Client: The target is the DUF4154 domain-containing protein from Acinetobacter: MTAFKYKIYLTLLSCLMISQVQAQPQLNLPATTLTILSYVRWNTPNPISLCILNNSQLSNQFIQVNQQLKSAYQIQAVSLSELNKVMCNAVFFSTYTPREEQNIINNLKDAPLTFSSNNTECELGSAFCLYQNKTRTSFKVNLASLSQSQARVDPRVLLLAKSTEP
The starting minibinder is: MEEELKKALKGKAKEMYDKLEKKYKNGKISEEEYKKHLSELGLIAKLRKLDPEEGKKIVDYIFKNWEDDELKPYLKALVKELEEKQQ

Structure prediction before any mutation:
């Protein structure tokens, strides 16, 4: 029975490797976010830093997807108190209301490009508001918030958006 | 995608698409250049489906924040089309 047990584990390992390769970027929040970041013309030196605010589990997911896509972004989980002390070219909000997002953004030293997974209306706070529908991640754009950021975003990113724009 | 783009383009933007396709088929531009300009026309097609006021706001944002000479001709064609719809 031991040999049969090892044969099953080897088969499962092969399936896991295939499944990881087939985890498509467009199917999850990290992949969509990194795709949007690829539309940005950065004026700062590499590596470009994405800060995940108060969510280390999500930060680990971003690190994994960043590696799978062979992207060169620096992903780091940060606390709110650290946010103005570290380099953040982009900030991802996941647990804040749109009003809280806006208040935090207003108090930042720099104007990072902002993302949210908890901002359905996308009228206040973050510039890119992501949501999942079935097996797909889509986003809305808050043009006022995007205009406040120092990031210069290629408008061809709008080809990825599925919801109504402002 | 190219098929949907052909259906969605009208006026000057369609003329630009037809000229672009001819240049590509004649080997005058690379596949990379062709795909880049197709994405620009795709953006125009998507913006054209919006309400004219919303479309104008997005175009105004692009002109203020994204100075790209290659995109500008397509945006000018869109603005002309949107202005004609408002009459």

Consultant: All structures and binding changes here are computed by a model, not measured.

Client: What do the binder replacements S39E and W66F do?

Consultant: Ser39 in helix 3 and Trp66 in a loop have no assignable contacts, because the starting design's placement is uncertain. The modelled interface deteriorates. Placement stays uncertain, leaving the cause unclear.

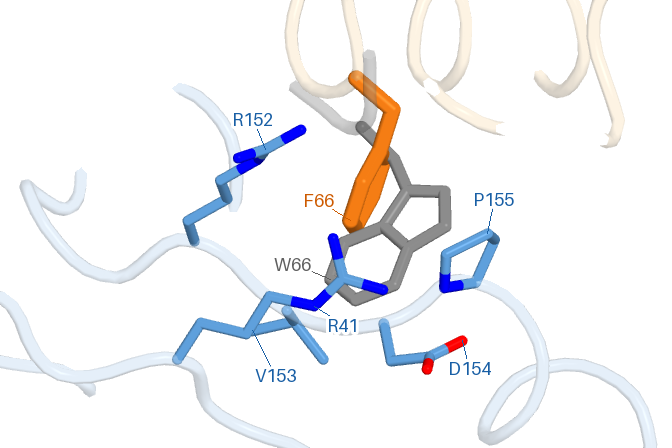
W66F near target Arg41 and Arg152 to Pro155, with the old binder overlaid on the new pose (old side chain gray, new orange, target blue). Here and below, any dashes link polar atoms that lie close in one sampled model; the discussion ignores those that don't recur across predictions.

Client: And E67Y with L71K?

Consultant: Loop residue Glu67 and Leu71 in helix 5 also lack known partners. This variant is a poorer predicted binder, with no reliable contacts to explain why.

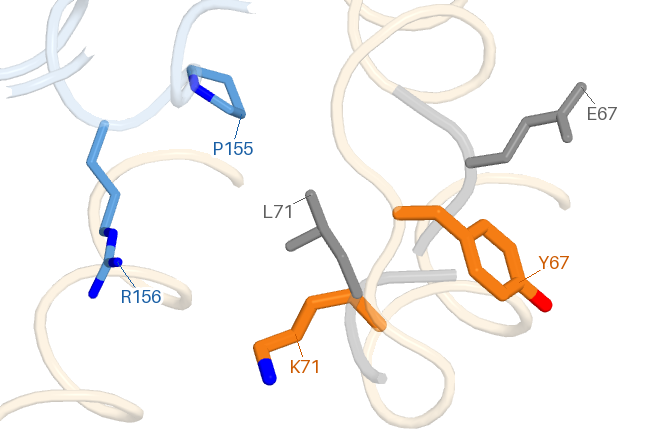
E67Y and L71K near target Pro155 and Arg156.

Client: What about M16G, H37N and I62A?

Consultant: These sit in helices 2, 3 and 4, partners unknown. The design is predicted to bind worse and remains unplaced. Smaller side chains might loosen the binder's fold.

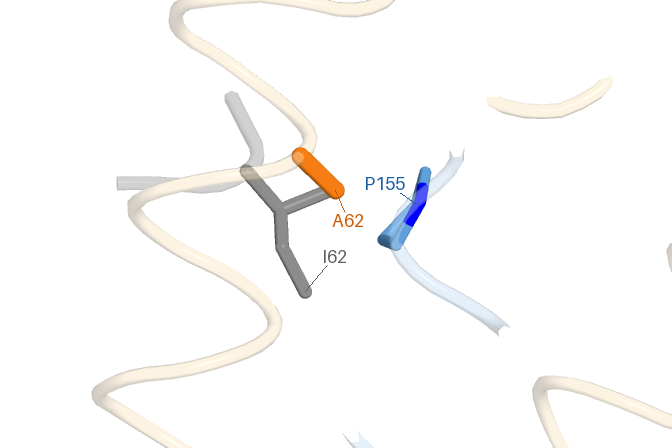
I62A near target Pro155.

Client: How do L43I, K46P and I58K fare?

Consultant: Leu43 and Lys46 lie in helix 3 and Ile58 in helix 4, none with established contacts. The modelled interaction gets weaker, again without a dependable pose. Proline disrupts helices, but its effect is not isolated.

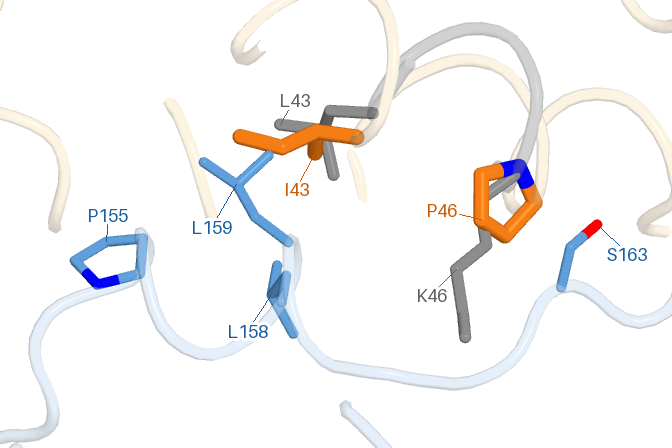
L43I and K46P near target Pro155, Leu158, Leu159 and Ser163, with the old binder overlaid on the new pose.

Client: And E40Q with F63L?

Consultant: Glu40 in helix 3 and Phe63 in helix 4 have no known partners. The pair is predicted to destabilize the complex, whose arrangement stays too uncertain to interpret.

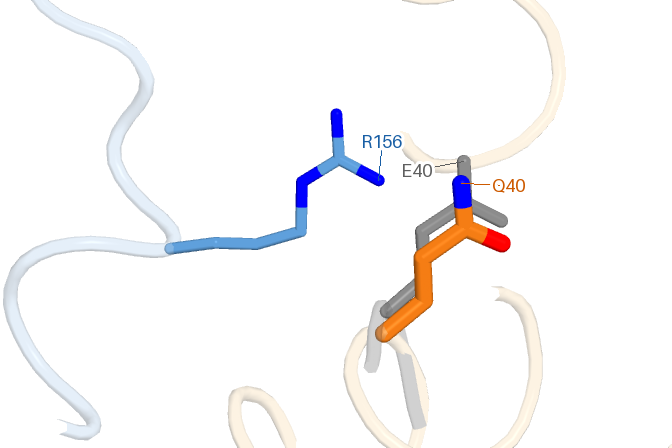
E40Q near target Arg156.

Client: What about Y17F, K56L and E70K?

Consultant: They lie in helix 2, helix 4 and a loop, with contacts likewise undefined. The modelled interface improves, and this becomes the running best. The binder now settles into a credible pose, yet none of the new residues consistently touches the target, so the effect may be indirect.

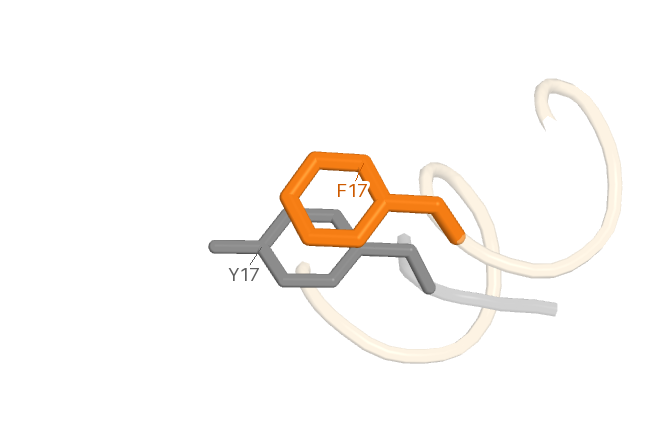
Y17F, with no target residue close enough to draw.

Client: Building on that, what do F63K and Y74I do?

Consultant: Neither Phe63 nor Tyr74, in helix 5, holds a lasting target contact. The result is predicted to bind worse. The replacements add no contacts, while binder Tyr61 loses target Leu143 and binder Asp68 loses its salt bridge to target Arg156. The aromatic rings may support the binder's shape.

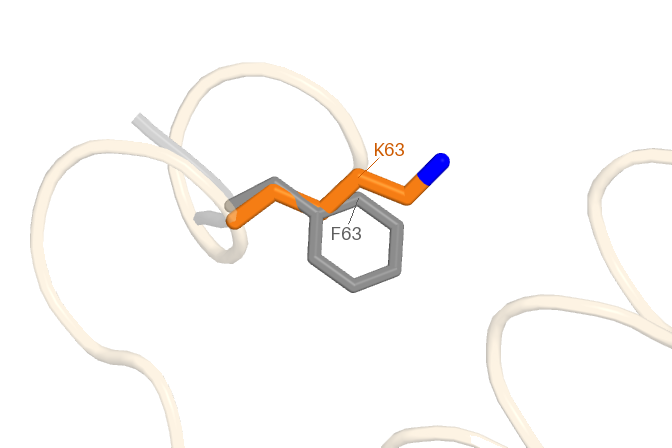
F63K, with no target residue close enough to draw.

Client: And L47A with K49E, in helix 3?

Consultant: Leu47 grazes target Leu158, while Lys49 has no regular partner. The modelled interaction gets much weaker, and the pose becomes unreliable. Lost hydrophobic bulk is a plausible cause, though the charge reversal may contribute.

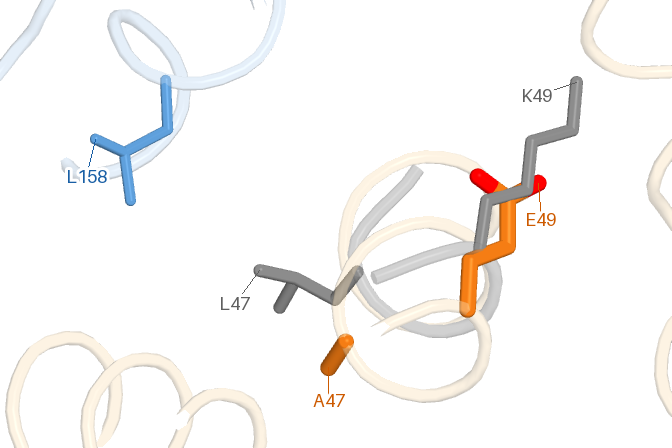
K49E and L47A, with target Leu158.

Client: What happens with K46E, L50M and W66Q?

Consultant: Lys46 lies against target Leu158 and Leu159 and hydrogen-bonds to the Ala161 backbone. Binder Leu50, in a loop, brushes target Glu165, and Trp66 rests on target Arg41 and Arg152 through Pro155. The modelled interface deteriorates and placement becomes uncertain. Losing tryptophan's broad ring is a likely contributor.

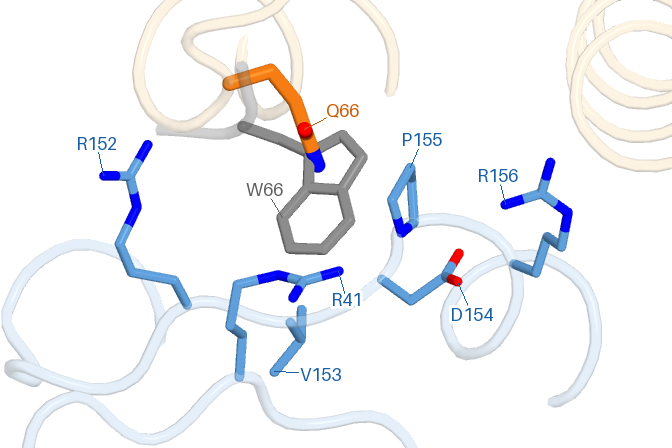
W66Q near target Arg41 and Arg152 to Arg156.

Client: And K46E with S39D?

Consultant: Lys46 starts with those same contacts, and Ser39 hydrogen-bonds to target Arg156. This pair is predicted to stabilize the complex and joins the running best. Asp39 forms a salt bridge with Arg156, and Glu46 lies against target Leu159. The pose shifts: binder Leu43 trades target Leu158 for Arg156 and Leu159, and binder Leu47 reaches Leu159. Binder Ile58 loses target Leu143, and Asp68 its salt bridge. The new charge pairing probably helps, though neither replacement is isolated.

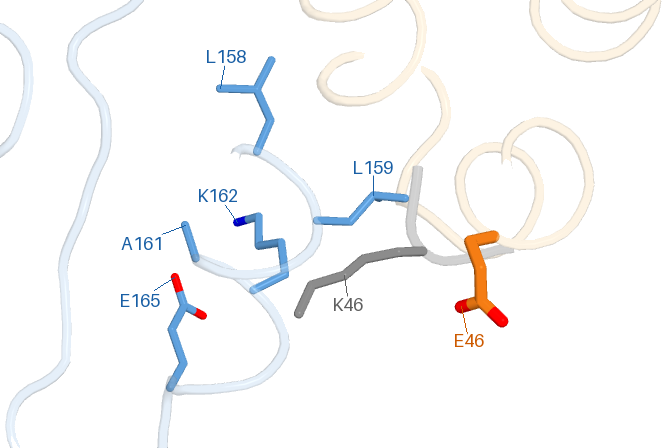
K46E near target Leu158, Leu159, Ala161, Lys162 and Glu165.

Client: What about L43I with K85R?

Consultant: Leu43 contacts target Arg156 and Leu159; Lys85, in helix 5, has no stable partner. The variant is a better predicted binder, so both carry forward. Ile43 keeps the same partners, Arg85 gains none, and binder Glu40 loses a salt bridge to Arg156. These contacts do not explain the gain.

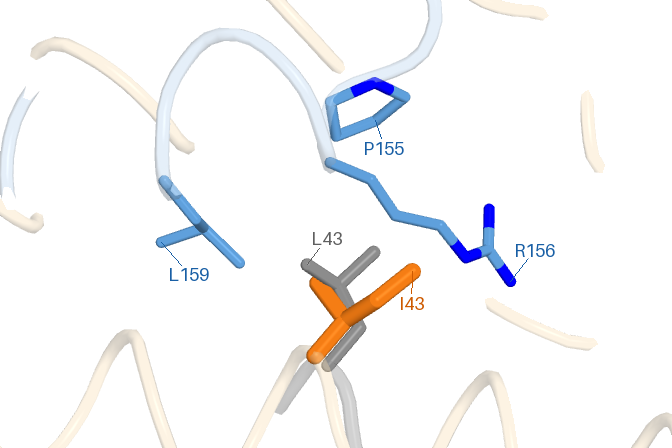
L43I near target Pro155, Arg156 and Leu159.

Client: And E40K alone?

Consultant: Glu40 now only skims target Arg156. The modelled interaction gets stronger, making this the running best. Lys40 puts a like charge near Arg156, but the binder's Asp39 salt bridge to that arginine is regained. Binder Tyr61 picks up target Ser147 and loses a hydrogen bond to the Val153 backbone. Perhaps removing a competing acid frees Arg156 for Asp39.

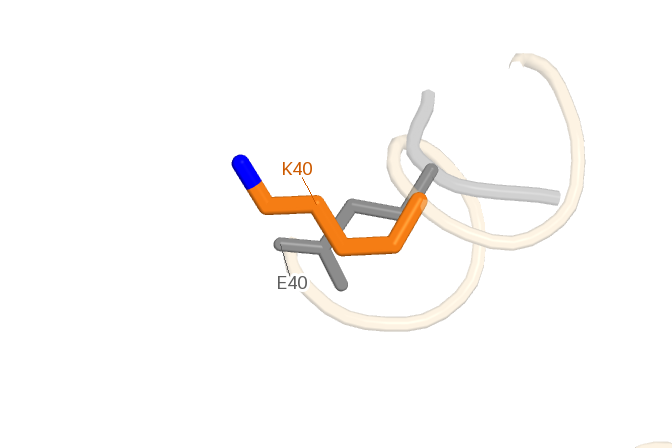
E40K, with no target residue close enough to draw.

Client: How do L50K and E54V fare?

Consultant: Both old residues lean on target Lys162, and Glu54, in helix 4, forms a salt bridge with it. The design is predicted to bind far worse. Val54 loses contact and Lys50 stays against Lys162, so lost attraction and added repulsion probably outweigh new contacts from binder Ile43 to target Leu159 and from Tyr61 to the Val153 backbone.

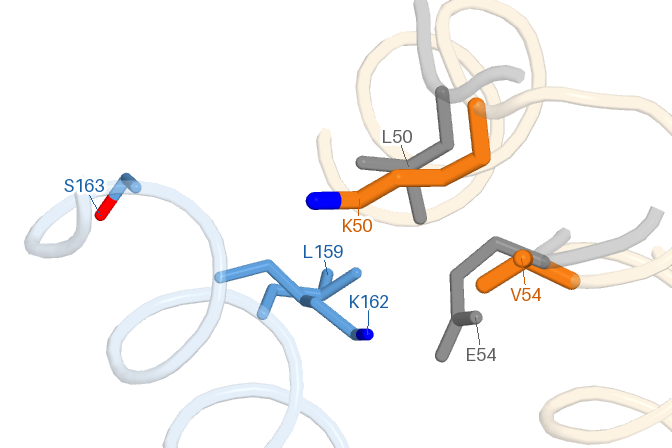
L50K and E54V near target Leu159, Lys162 and Ser163.

Client: And L47V?

Consultant: Leu47 rests against target Leu159. The modelled interface deteriorates. Valine still reaches Leu159, and binder Tyr61 regains its Val153 hydrogen bond, but the shorter, branched side chain probably fits less snugly and suits a helix less.

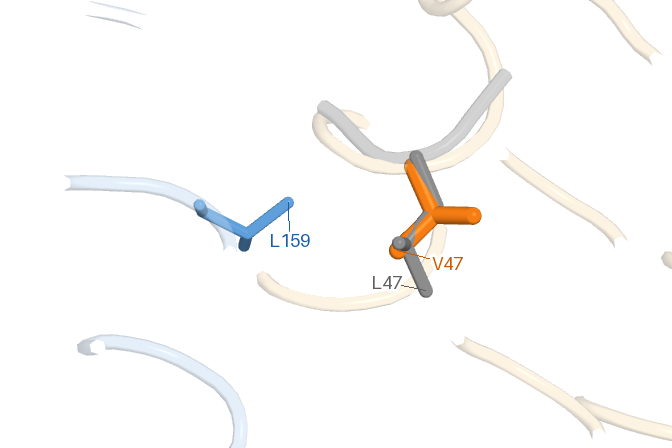
L47V beside target Leu159.

Client: What does K57Q do?

Consultant: Lys57, in helix 4, just brushes target Leu143. Predicted binding is about unchanged, so the running best stays. Glutamine brushes Leu143 too, suggesting the charge matters little. The Tyr61 hydrogen bond returns without evident benefit.

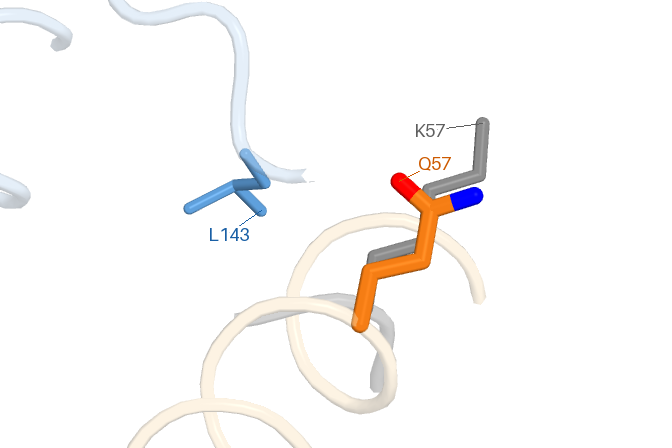
K57Q beside target Leu143.

Client: And L47T?

Consultant: This again replaces the leucine against target Leu159, and gives a poorer predicted binder. Threonine hardly reaches Leu159. Binder Tyr61 trades target Ser147 for the Val153 hydrogen bond, and binder Asn65 hydrogen-bonds to target Arg152, but binder Glu67 loses its backbone hydrogen bond to target Arg41. As with valine, leucine's reach seems to be missed.

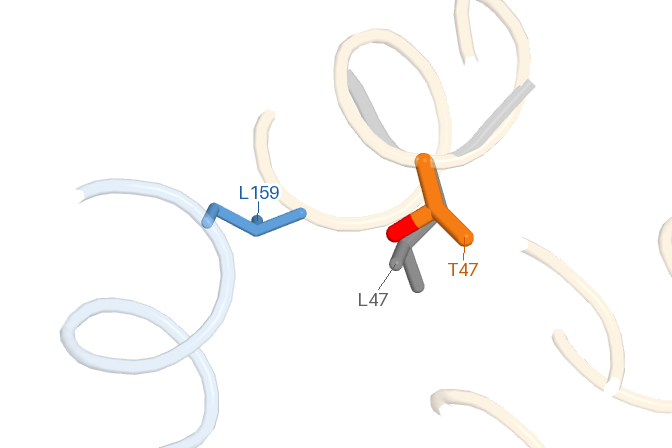
L47T beside target Leu159.

Client: What about D39S with I43L?

Consultant: Asp39 holds the salt bridge to target Arg156, and Ile43 lies against that arginine. Restoring the starting residues is predicted to destabilize the complex greatly. Ser39 offers only hydrogen bonds to Arg156, Leu43 moves to target Pro155 and Leu159, and binder Leu50 loses target Lys162. A looser hold on Arg156 is the likely reason.

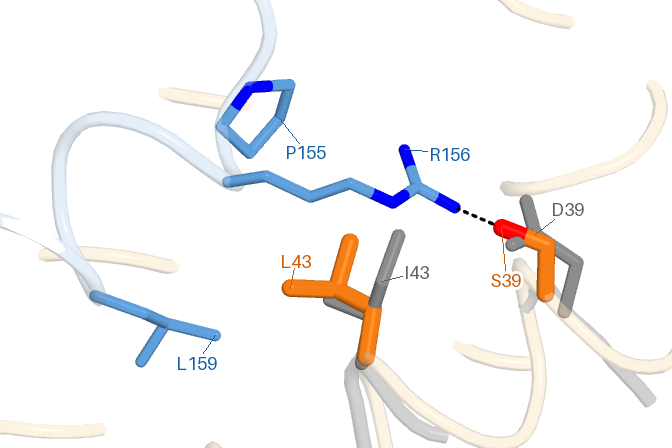
I43L and D39S near target Pro155, Arg156 and Leu159.

Client: And D39S with L71I and K76L?

Consultant: Besides Asp39's salt bridge, Leu71 grazes target Pro155, while Lys76 in helix 5 has no steady partner. The modelled interaction gets far weaker. Ser39 again hydrogen-bonds to Arg156, neither Ile71 nor Leu76 maintains contact, and binder Glu67 loses target Arg41. Both trials removing Asp39 fall sharply, implicating its charge, though neither isolates it.

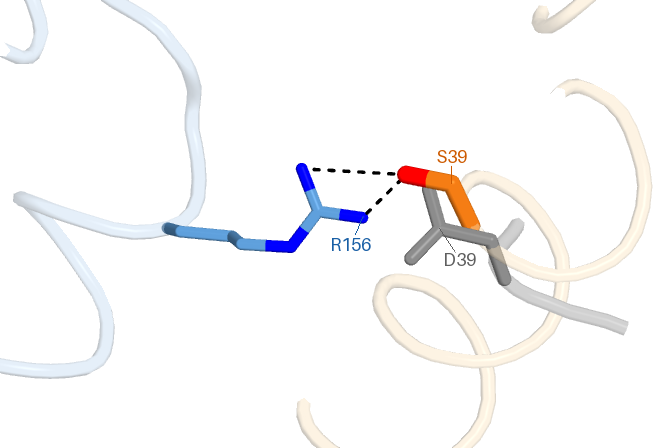
D39S beside target Arg156.

Client: Which design is best overall?

Consultant: The one carrying Y17F, S39D, E40K, L43I, K46E, K56L, E70K and K85R, which has a confidently modelled interface and is predicted to bind far better than the start: MEEELKKALKGKAKEMFDKLEKKYKNGKISEEEYKKHLDKLGIIAELRKLDPEEGLKIVDYIFKNWEDDKLKPYLKALVKELEERQQ

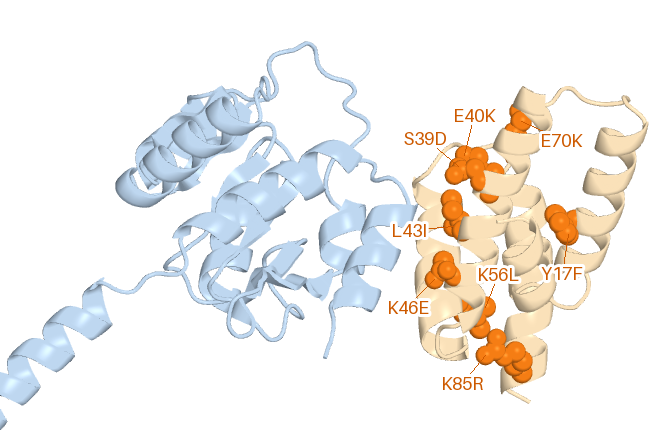
The final complex, target pale blue and binder pale orange, with side chains that differ from the start as orange spheres.

Client: What does this target want from a binder?

Consultant: The predictions favor hydrophobic packing flanked by well-placed acids. Binder Asp39 pairs with target Arg156, with Ile43 alongside, and binder Glu54 pairs with target Lys162, with Leu50 alongside. Binder Leu47 and Glu46 cover target Leu159, and leucine at 47 outperforms valine and threonine.

The modelled interface also rests on large aromatics: binder Tyr61 against target Leu143, Leu146, Ser147, Val153 and Leu158, and binder Trp66 across target Arg41 and Arg152 to Pro155. Binder Ile58 meets target Leu158 and Lys162, and Ile62 meets Pro155, while the binder's Glu67 backbone binds target Arg41. None of these positions is varied alone.

The predictions argue against shortening Leu47 and, from combined replacements, against removing the acids at 39 and 54, placing lysine at 50 or shrinking Trp66. Yet lysine beats glutamate at binder position 40, so they favor a well-placed acid at target Arg156 over simply adding negative charge.